Biochemist: A helical glutamine lies in the middle of this site on the target, an EndoU domain-containing protein. We start from a nanobody, numbered sequentially along its chain.

Target: MAEPNSYVDIIPLEISQHILYGDGSGSGGHMWPGQQGKSVFPQSWGADKIIHHIGDIATCPKTTWYVQTGSGETYTRRGDPAKWVAFEVRGGVRIRVIYQPAIGKVITAFPDDTPMPSLKKI

Starting nanobody: QVQLQESGGGLVQAGGSLRLSCAASGTSVSTNASGWYRQAPGKERELVAGIFTVGVTMYADSVKGRFTISRDNAKNTVYLQMNSLKPEDTAVYYCAVHDLRKVGYRYGYTYWGQGTQVTVSS

Predicted complex (target, then binder):
């Protein structure tokens, strides 16, 4: 299993902190046991496995990306970096990954098996 | 006002050791992720080692087994112990504290030290 740092270029340290352990405000924290109200990765997954699966989704050529903000380009009309989202299964878990192509970074990720929203495919 | 004061850099022979220190004020190393980064001439700045709020650490592949990040919460200080130094470790080393509060964009706010030169002679 790759160490969490093997994807540091696309998943910065502060994003890994947010996803795994949260940011002190109640946001993030999806590593078991998770913060209250958060979807939680399986208890058997360590930090390195969580980051590996997110990094694999974000770098896999077959990943399907959808528009979360903007119109499919790298910036919104207002000039903000656009957000793209993927919903991919790894290890039996459907994972939502939010990515900003203008910056080249994952913003957040968490388990998400809620009904797929109607989003424009990239 | 946040200040990060780095110390401990210098000139050392290949195979030698150095210990870098980063004393923080105005921000907390116990409630934020912290890291050591380095930048060699003509290269982009890269993460060397990180430490999460829960104390879990991560390392660049190039330094695993040779470098150790640690912190002292009572002194609000982050350390990097660098052993078995190689000429390719020559760089300016920067301490960073990643303030996890949301500031404008999704990712947090990063405070940087001024940098300390590490030069490893062959």
């Amino acid at each position: 299993m790759a160490e969490p740092n093997s994807y540091v270029d696309i998943i910065p340290l502060e994003i890994s902190q947010h996803i795994l352990y949260g940011d002190g405000s109640g946001s993030g924290g999806h590593m078991w046991p998770g913060q209250q109200g958060k979807s939680v990765f399986p208890q058997s997954w360590g930090a390195d496995k969580i980051i590996h699966h997110i990094g694999d989704i974000a770098t896999c050529p077959k990943t399907t990306w959808y528009v979360q903000t903007g119109s499919g380009e790298t910036y919104t009309r207002r000039g903000d970096p656009a957000k793209w989202v993927a919903f991919e299964v790894r290890g039996g878990v459907r994972i939502r990954v939010i990515y900003q192509p203008a910056i080249g970074k994952v913003i957040t990720a968490f388990p998400d098996d809620t009904p797929m929203p109607s989003l424009k495919k990239i | 006002q946040v200040q990060l004061q780095e110390s401990g850099g210098g000139l050392v022979q290949a195979g030698g050791s150095l210990r870098l220190s980063c004393a923080a004020s105005g921000t907390s190393v116990s409630t934020n992720a912290s890291g050591w980064y380095r930048q060699a001439p003509g290269k982009e700045r890269e993460l060397v080692a990180g430490i999460f709020t829960v104390g879990v650490t991560m390392y660049a592949d190039s330094v695993k087994g040779r470098f150790t990040i640690s912190r002292d919460n009572a002194k609000n200080t982050v350390y990097l112990q660098m052993n078995s130094l190689k000429p390719e470790d020559t760089a300016v080393y920067y301490c960073a504290v990643h303030d996890l509060r949301k500031v404008g964009y999704r990712y947090g706010y990063t405070y940087w030290g001024q940098g300390t030169q590490v030069t490893v002679s062959s």

Structural biologist: That glutamine is target Q17. The nanobody's T53 hydrogen-bonds to it, while A33, F52 and L100 pack against it. Every structure here is predicted, and every verdict on binding is computed from those structures rather than measured. Each design is compared with the baseline, the best so far.

Biochemist: Is the nanobody mutation Y105->R, in CDR3, harmful or helpful?

Structural biologist: Very harmful, the prediction says. Y105 only grazes target D80 and P81, yet with arginine no reliable complex emerges. So faint a contact hardly explains the loss.

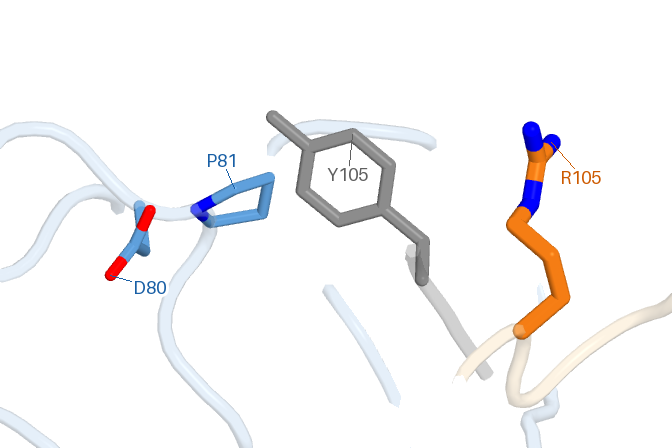
Y105->R laid onto the baseline pose near target D80 and P81, with the old side chain gray, the new one orange and target residues blue. The close-ups each come from a single predicted structure, whose polar contacts are dashed; only those that persist from model to model count as bonds in the text.

Biochemist: Does G50->R, in CDR2, cost us any binding?

Structural biologist: Yes, a great deal of predicted binding is lost. G50 brushes target L13, and the arginine variant has no convincing pose. A long, charged side chain probably finds no room beside that leucine.

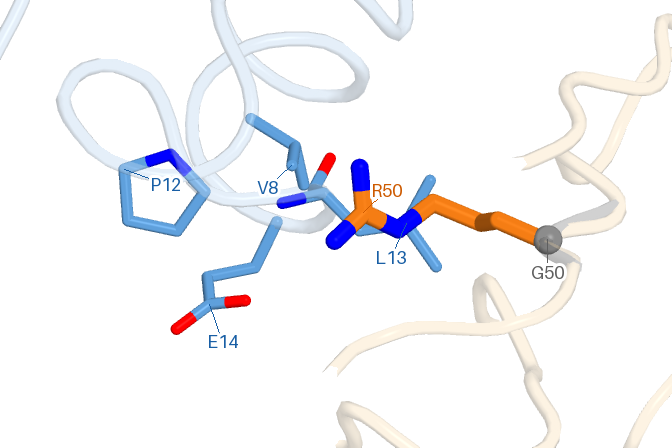
G50->R overlaid on the baseline pose, with target V8, P12, L13 and E14.

Biochemist: Is the L100->K variant worse than the baseline?

Structural biologist: Yes, it is predicted to be far worse. L100, in CDR3, packs against target E14, Q17 and D23. Two acids might seem to invite lysine, but the model cannot place this variant confidently. I infer that leucine's branched, nonpolar shape matters more than charge pairing.

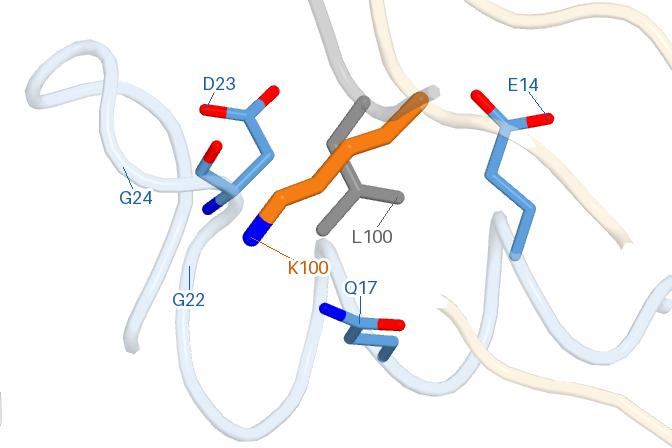
L100->K beside target E14, Q17, G22, D23 and G24.

Biochemist: Would S34->W, in CDR1, bind more weakly or more strongly?

Structural biologist: Much more weakly, by prediction. Serine barely reaches target L13, and tryptophan leaves the docking uncertain. The big ring may disturb the nanobody's own packing.

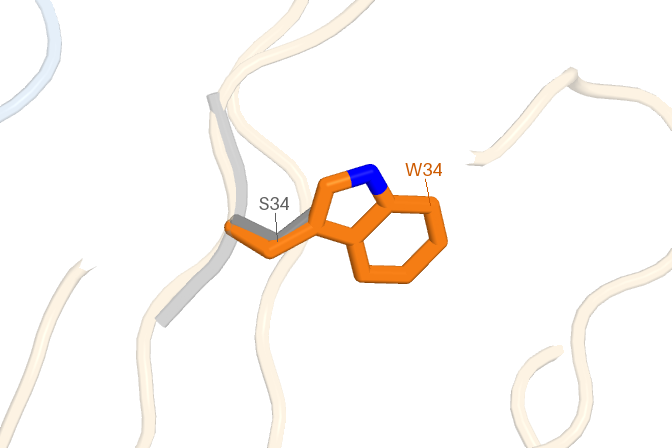
S34->W superimposed on the baseline pose, with no target residue near enough to draw.

Biochemist: Would G50->V disrupt binding?

Structural biologist: Yes, severely in the model. Valine should suit target L13 chemically, but glycine's light touch gives way to no dependable pose. With arginine failing too, the likely problem is space.

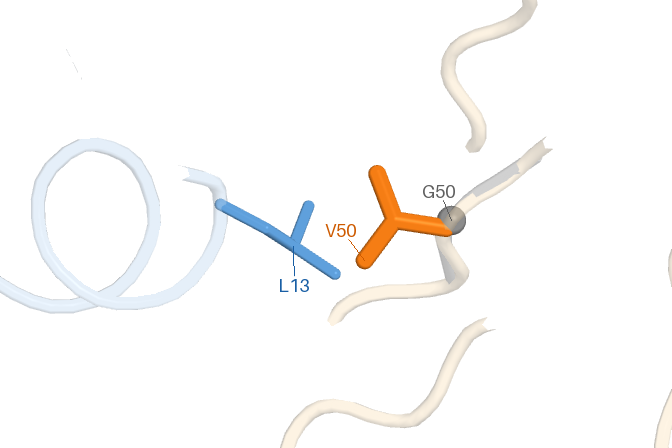
G50->V set onto the baseline pose beside target L13.

Biochemist: Is G35->Y, in CDR1, harmful or helpful?

Structural biologist: Decidedly harmful, as modelled. This glycine also skims target L13, and tyrosine yields no credible complex. Perhaps having no side chain here lets the target helix come close.

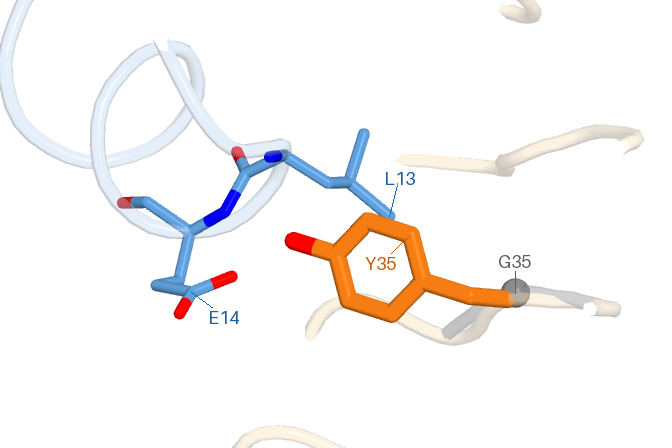
G35->Y overlaid on the baseline pose near target L13 and E14.

Biochemist: Do Y59->Q, H98->L and R106->Q together cost us anything?

Structural biologist: No, they gain predicted binding and become the baseline. In CDR2, Q59 keeps tyrosine's hydrogen bond to target N5, which uses the nanobody's backbone. In CDR3, H98 packs on target L13 and E14 and hydrogen-bonds to E14, whereas L98 only packs on E14, presumably along its nonpolar stem. Neither residue at 106 has a steady target contact.

The pose shifts, with A33 leaving target L13 and L100 leaving E14. These losses don't explain the gain, and no single mutation can take the credit.

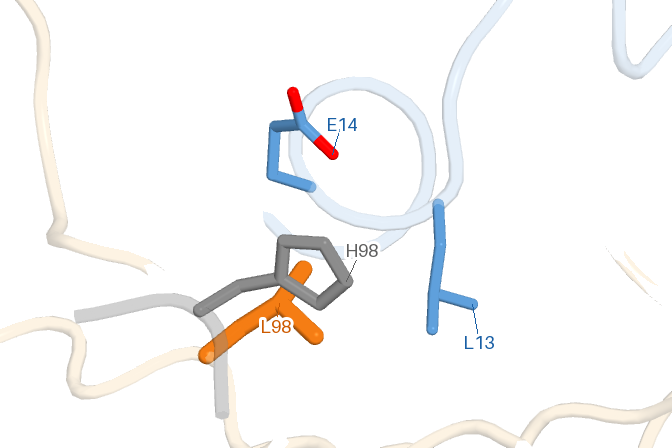
H98->L beside target L13 and E14.

Biochemist: Is the G35->F variant worse than this baseline?

Structural biologist: Yes, far worse in the prediction. Glycine still just touches target L13, while phenylalanine gives no trustworthy pose. Tyrosine's hydroxyl is therefore unlikely to be the trouble, since the ring alone seems too much.

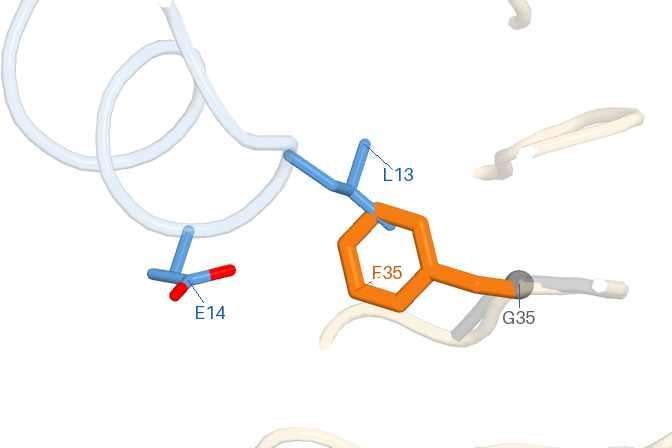
G35->F placed on the baseline pose near target L13 and E14.

Biochemist: Would F52->V, T57->D and L98->F together bind more weakly or more strongly?

Structural biologist: Much more weakly, we expect, and no clear pose survives. In this baseline, F52 of CDR2 packs against target P4, L13, S16, Q17, L20 and Y21. T57 grazes target E3, which could repel an aspartate, and L98 rests on target E14. Losing the F52 ring is my main suspect, but this design cannot separate the causes.

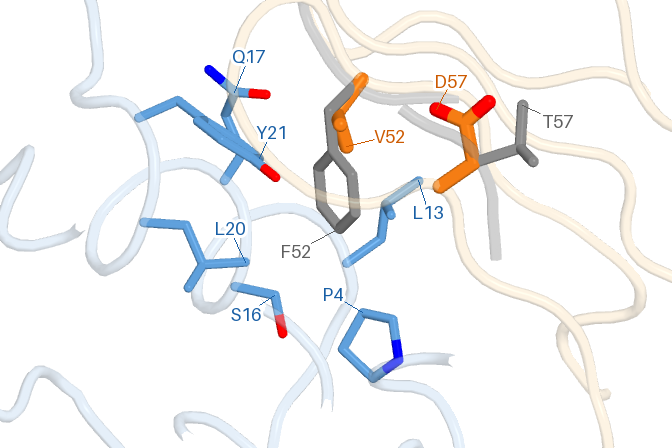
F52->V and T57->D laid onto the baseline pose, with target P4, L13, S16, Q17, L20 and Y21.

Biochemist: Would F52->I alone disrupt binding?

Structural biologist: Yes, predicted binding is badly disrupted, with no settled pose. Isoleucine is hydrophobic too, but it probably cannot span the helix face from target L13 to Y21 as the broad, flat ring does.

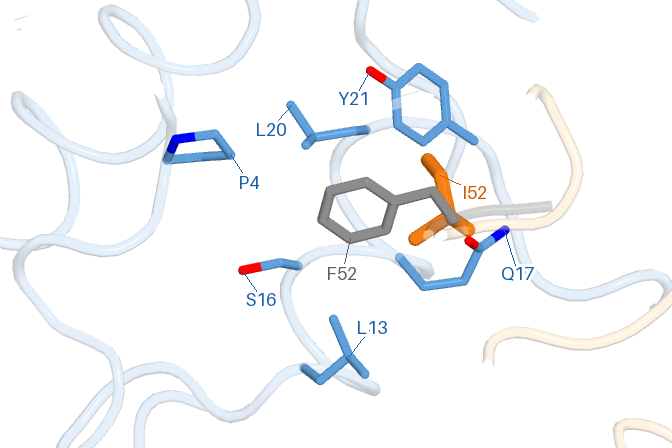
F52->I overlaid on the baseline pose among target P4, L13, S16, Q17, L20 and Y21.

Biochemist: Is Y107->K, in CDR3, harmful or helpful?

Structural biologist: Helpful, according to the prediction, so it joins the baseline. Tyrosine packs on target S25, whereas lysine makes no lasting target contact. The pose moves: Q59 loses its backbone hydrogen bond to target N5, and framework D61 gains a hydrogen bond to target S6. The benefit may come from that reseating.

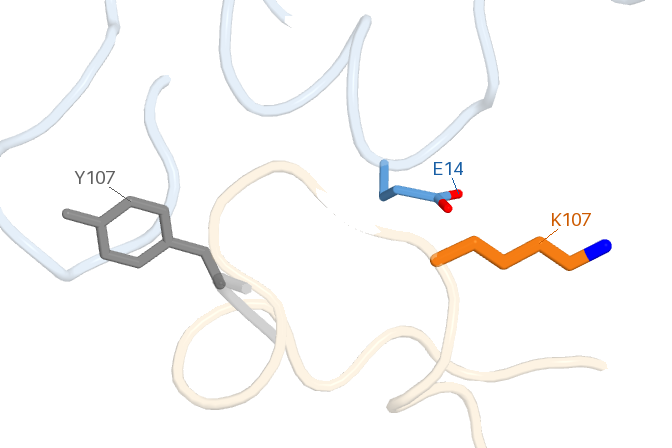
Y107->K near target E14, with the old nanobody laid onto the new pose.

Biochemist: Does F52->S cost us any binding?

Structural biologist: Yes, the computed loss is large. Phenylalanine now covers target L13, S16, Q17, L20 and Y21, and serine produces no reliable docking. Like valine and isoleucine, it presumably leaves too much of that surface uncovered.

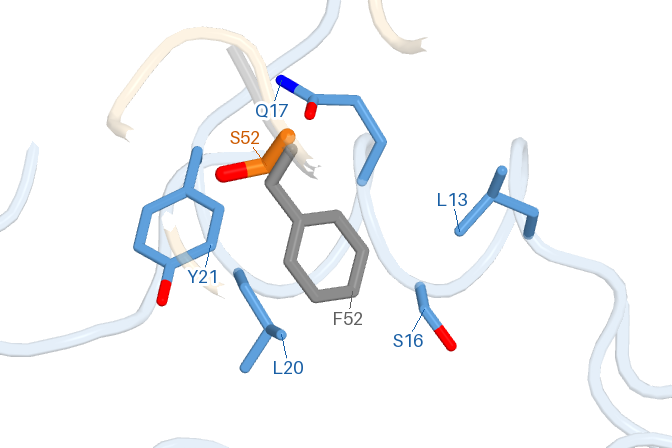
F52->S superimposed on the baseline pose, facing target L13, S16, Q17, L20 and Y21.

Biochemist: Is Y105->R, made on the present baseline, worse than that baseline?

Structural biologist: No, it is predicted to be better, and it is carried forward. Neither tyrosine nor arginine holds a steady target contact here, and M58 loses its packing on target L13, so the contacts offer no explanation. The same mutation fares very badly in the starting nanobody, which suggests that its effect depends on the surrounding sequence and pose.

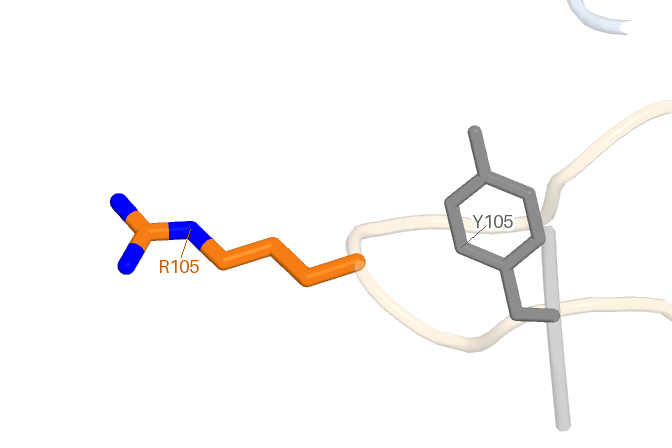
Y105->R with the old nanobody laid onto the new pose and no target residue close enough to draw.

Biochemist: Would S34->T bind more weakly or more strongly?

Structural biologist: More weakly, as computed. Both residues only brush target L13, so the contacts don't account for it. Considering tryptophan as well, I suspect this position has little room even for an added methyl group.

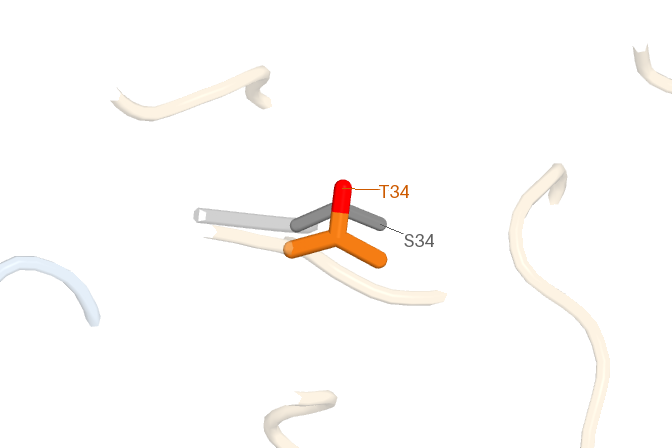
S34->T, with no target residue within drawing range.

Biochemist: Would S34->L, L98->I and L100->S together disrupt binding?

Structural biologist: Yes, heavily in the prediction. L34 still barely meets target L13, and I98 adds packing on L13 to that on E14. But where L100 packs on target Q17 and D23, serine merely grazes D23 and G24. The pose shifts, so framework A60 leaves target V8, and D61 loses both its packing on target N5 and its hydrogen bond to the S6 backbone. Shrinking residue 100 and enlarging residue 34 may both contribute.

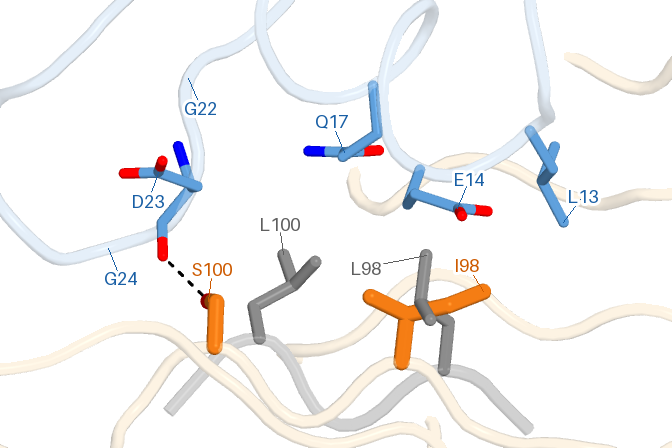
L98->I and L100->S beside target L13, E14, Q17, G22, D23 and G24.

Biochemist: Is G35->D harmful or helpful?

Structural biologist: Strongly harmful, the model suggests. Glycine's slight contact with target L13 gives way to an unresolved pose. A smaller, charged side chain fails as the aromatic ones do, so this spot may need glycine itself.

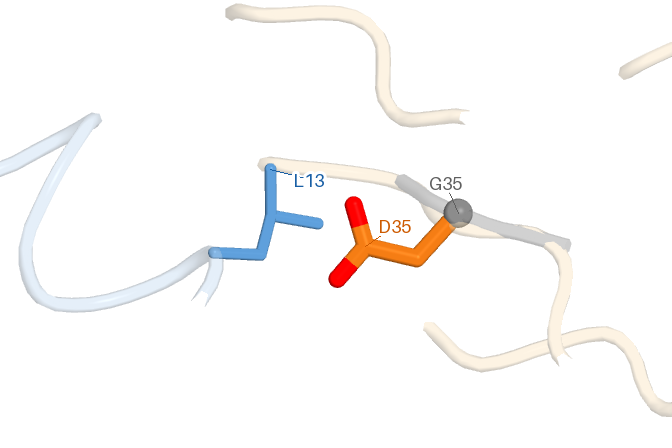
G35->D set onto the baseline pose next to target L13.

Biochemist: Does L100->T cost us anything?

Structural biologist: Yes, much of the predicted binding. Threonine packs on target D23 and hydrogen-bonds to its backbone, but gives up leucine's contact with Q17. Elsewhere, M58 regains target L13, Q59 regains its backbone bond to target N5, and K64 forms a salt bridge with target E3. Meanwhile V56 loses its packing on target Y21, A60 on V8, and D61 on N5. The new polar bonds apparently cannot make up for the lost packing.

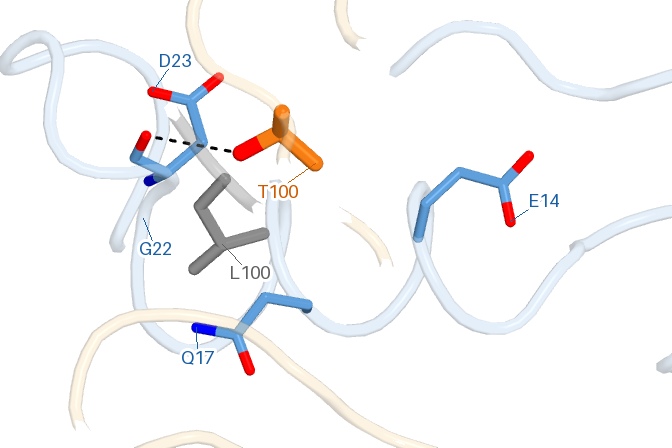
L100->T beside target E14, Q17, G22 and D23.

Biochemist: Which design is best overall?

Structural biologist: The one carrying Y59->Q, H98->L, Y105->R, R106->Q and Y107->K. It is predicted to bind far better than the start, with a confidently modelled interface.

Final nanobody: QVQLQESGGGLVQAGGSLRLSCAASGTSVSTNASGWYRQAPGKERELVAGIFTVGVTMQADSVKGRFTISRDNAKNTVYLQMNSLKPEDTAVYYCAVLDLRKVGRQKGYTYWGQGTQVTVSS

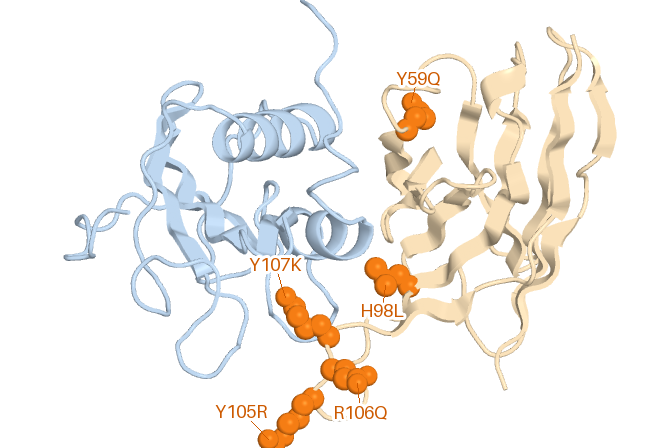
The final complex, with the target pale blue, the nanobody pale orange and the side chains that differ from the start as orange spheres.

Biochemist: So what does this target want from a binder?

Structural biologist: The predictions favor close packing along its helix. That means an aromatic F52 across target L13 to Y21, T53 hydrogen-bonding to target Q17 with A33 alongside, and the small hydrophobic V54 and V56 on target Y21. In CDR3, nonpolar L100 covers target Q17 and D23, and L98 lies on target E14. The framework contributes too: L47 and A60 pack on target V8, while polar D61 and K64 hydrogen-bond to target S6 and the P4 backbone, respectively. Only some of these positions are probed by mutation.

The models also favor keeping G35, G50 and S34 tiny, and they accept basic residues at 105 and 107, though arginine at 105 helps only in the later background. Avoid adding bulk near target L13, shrinking F52, or trading L100 for a polar or charged side chain.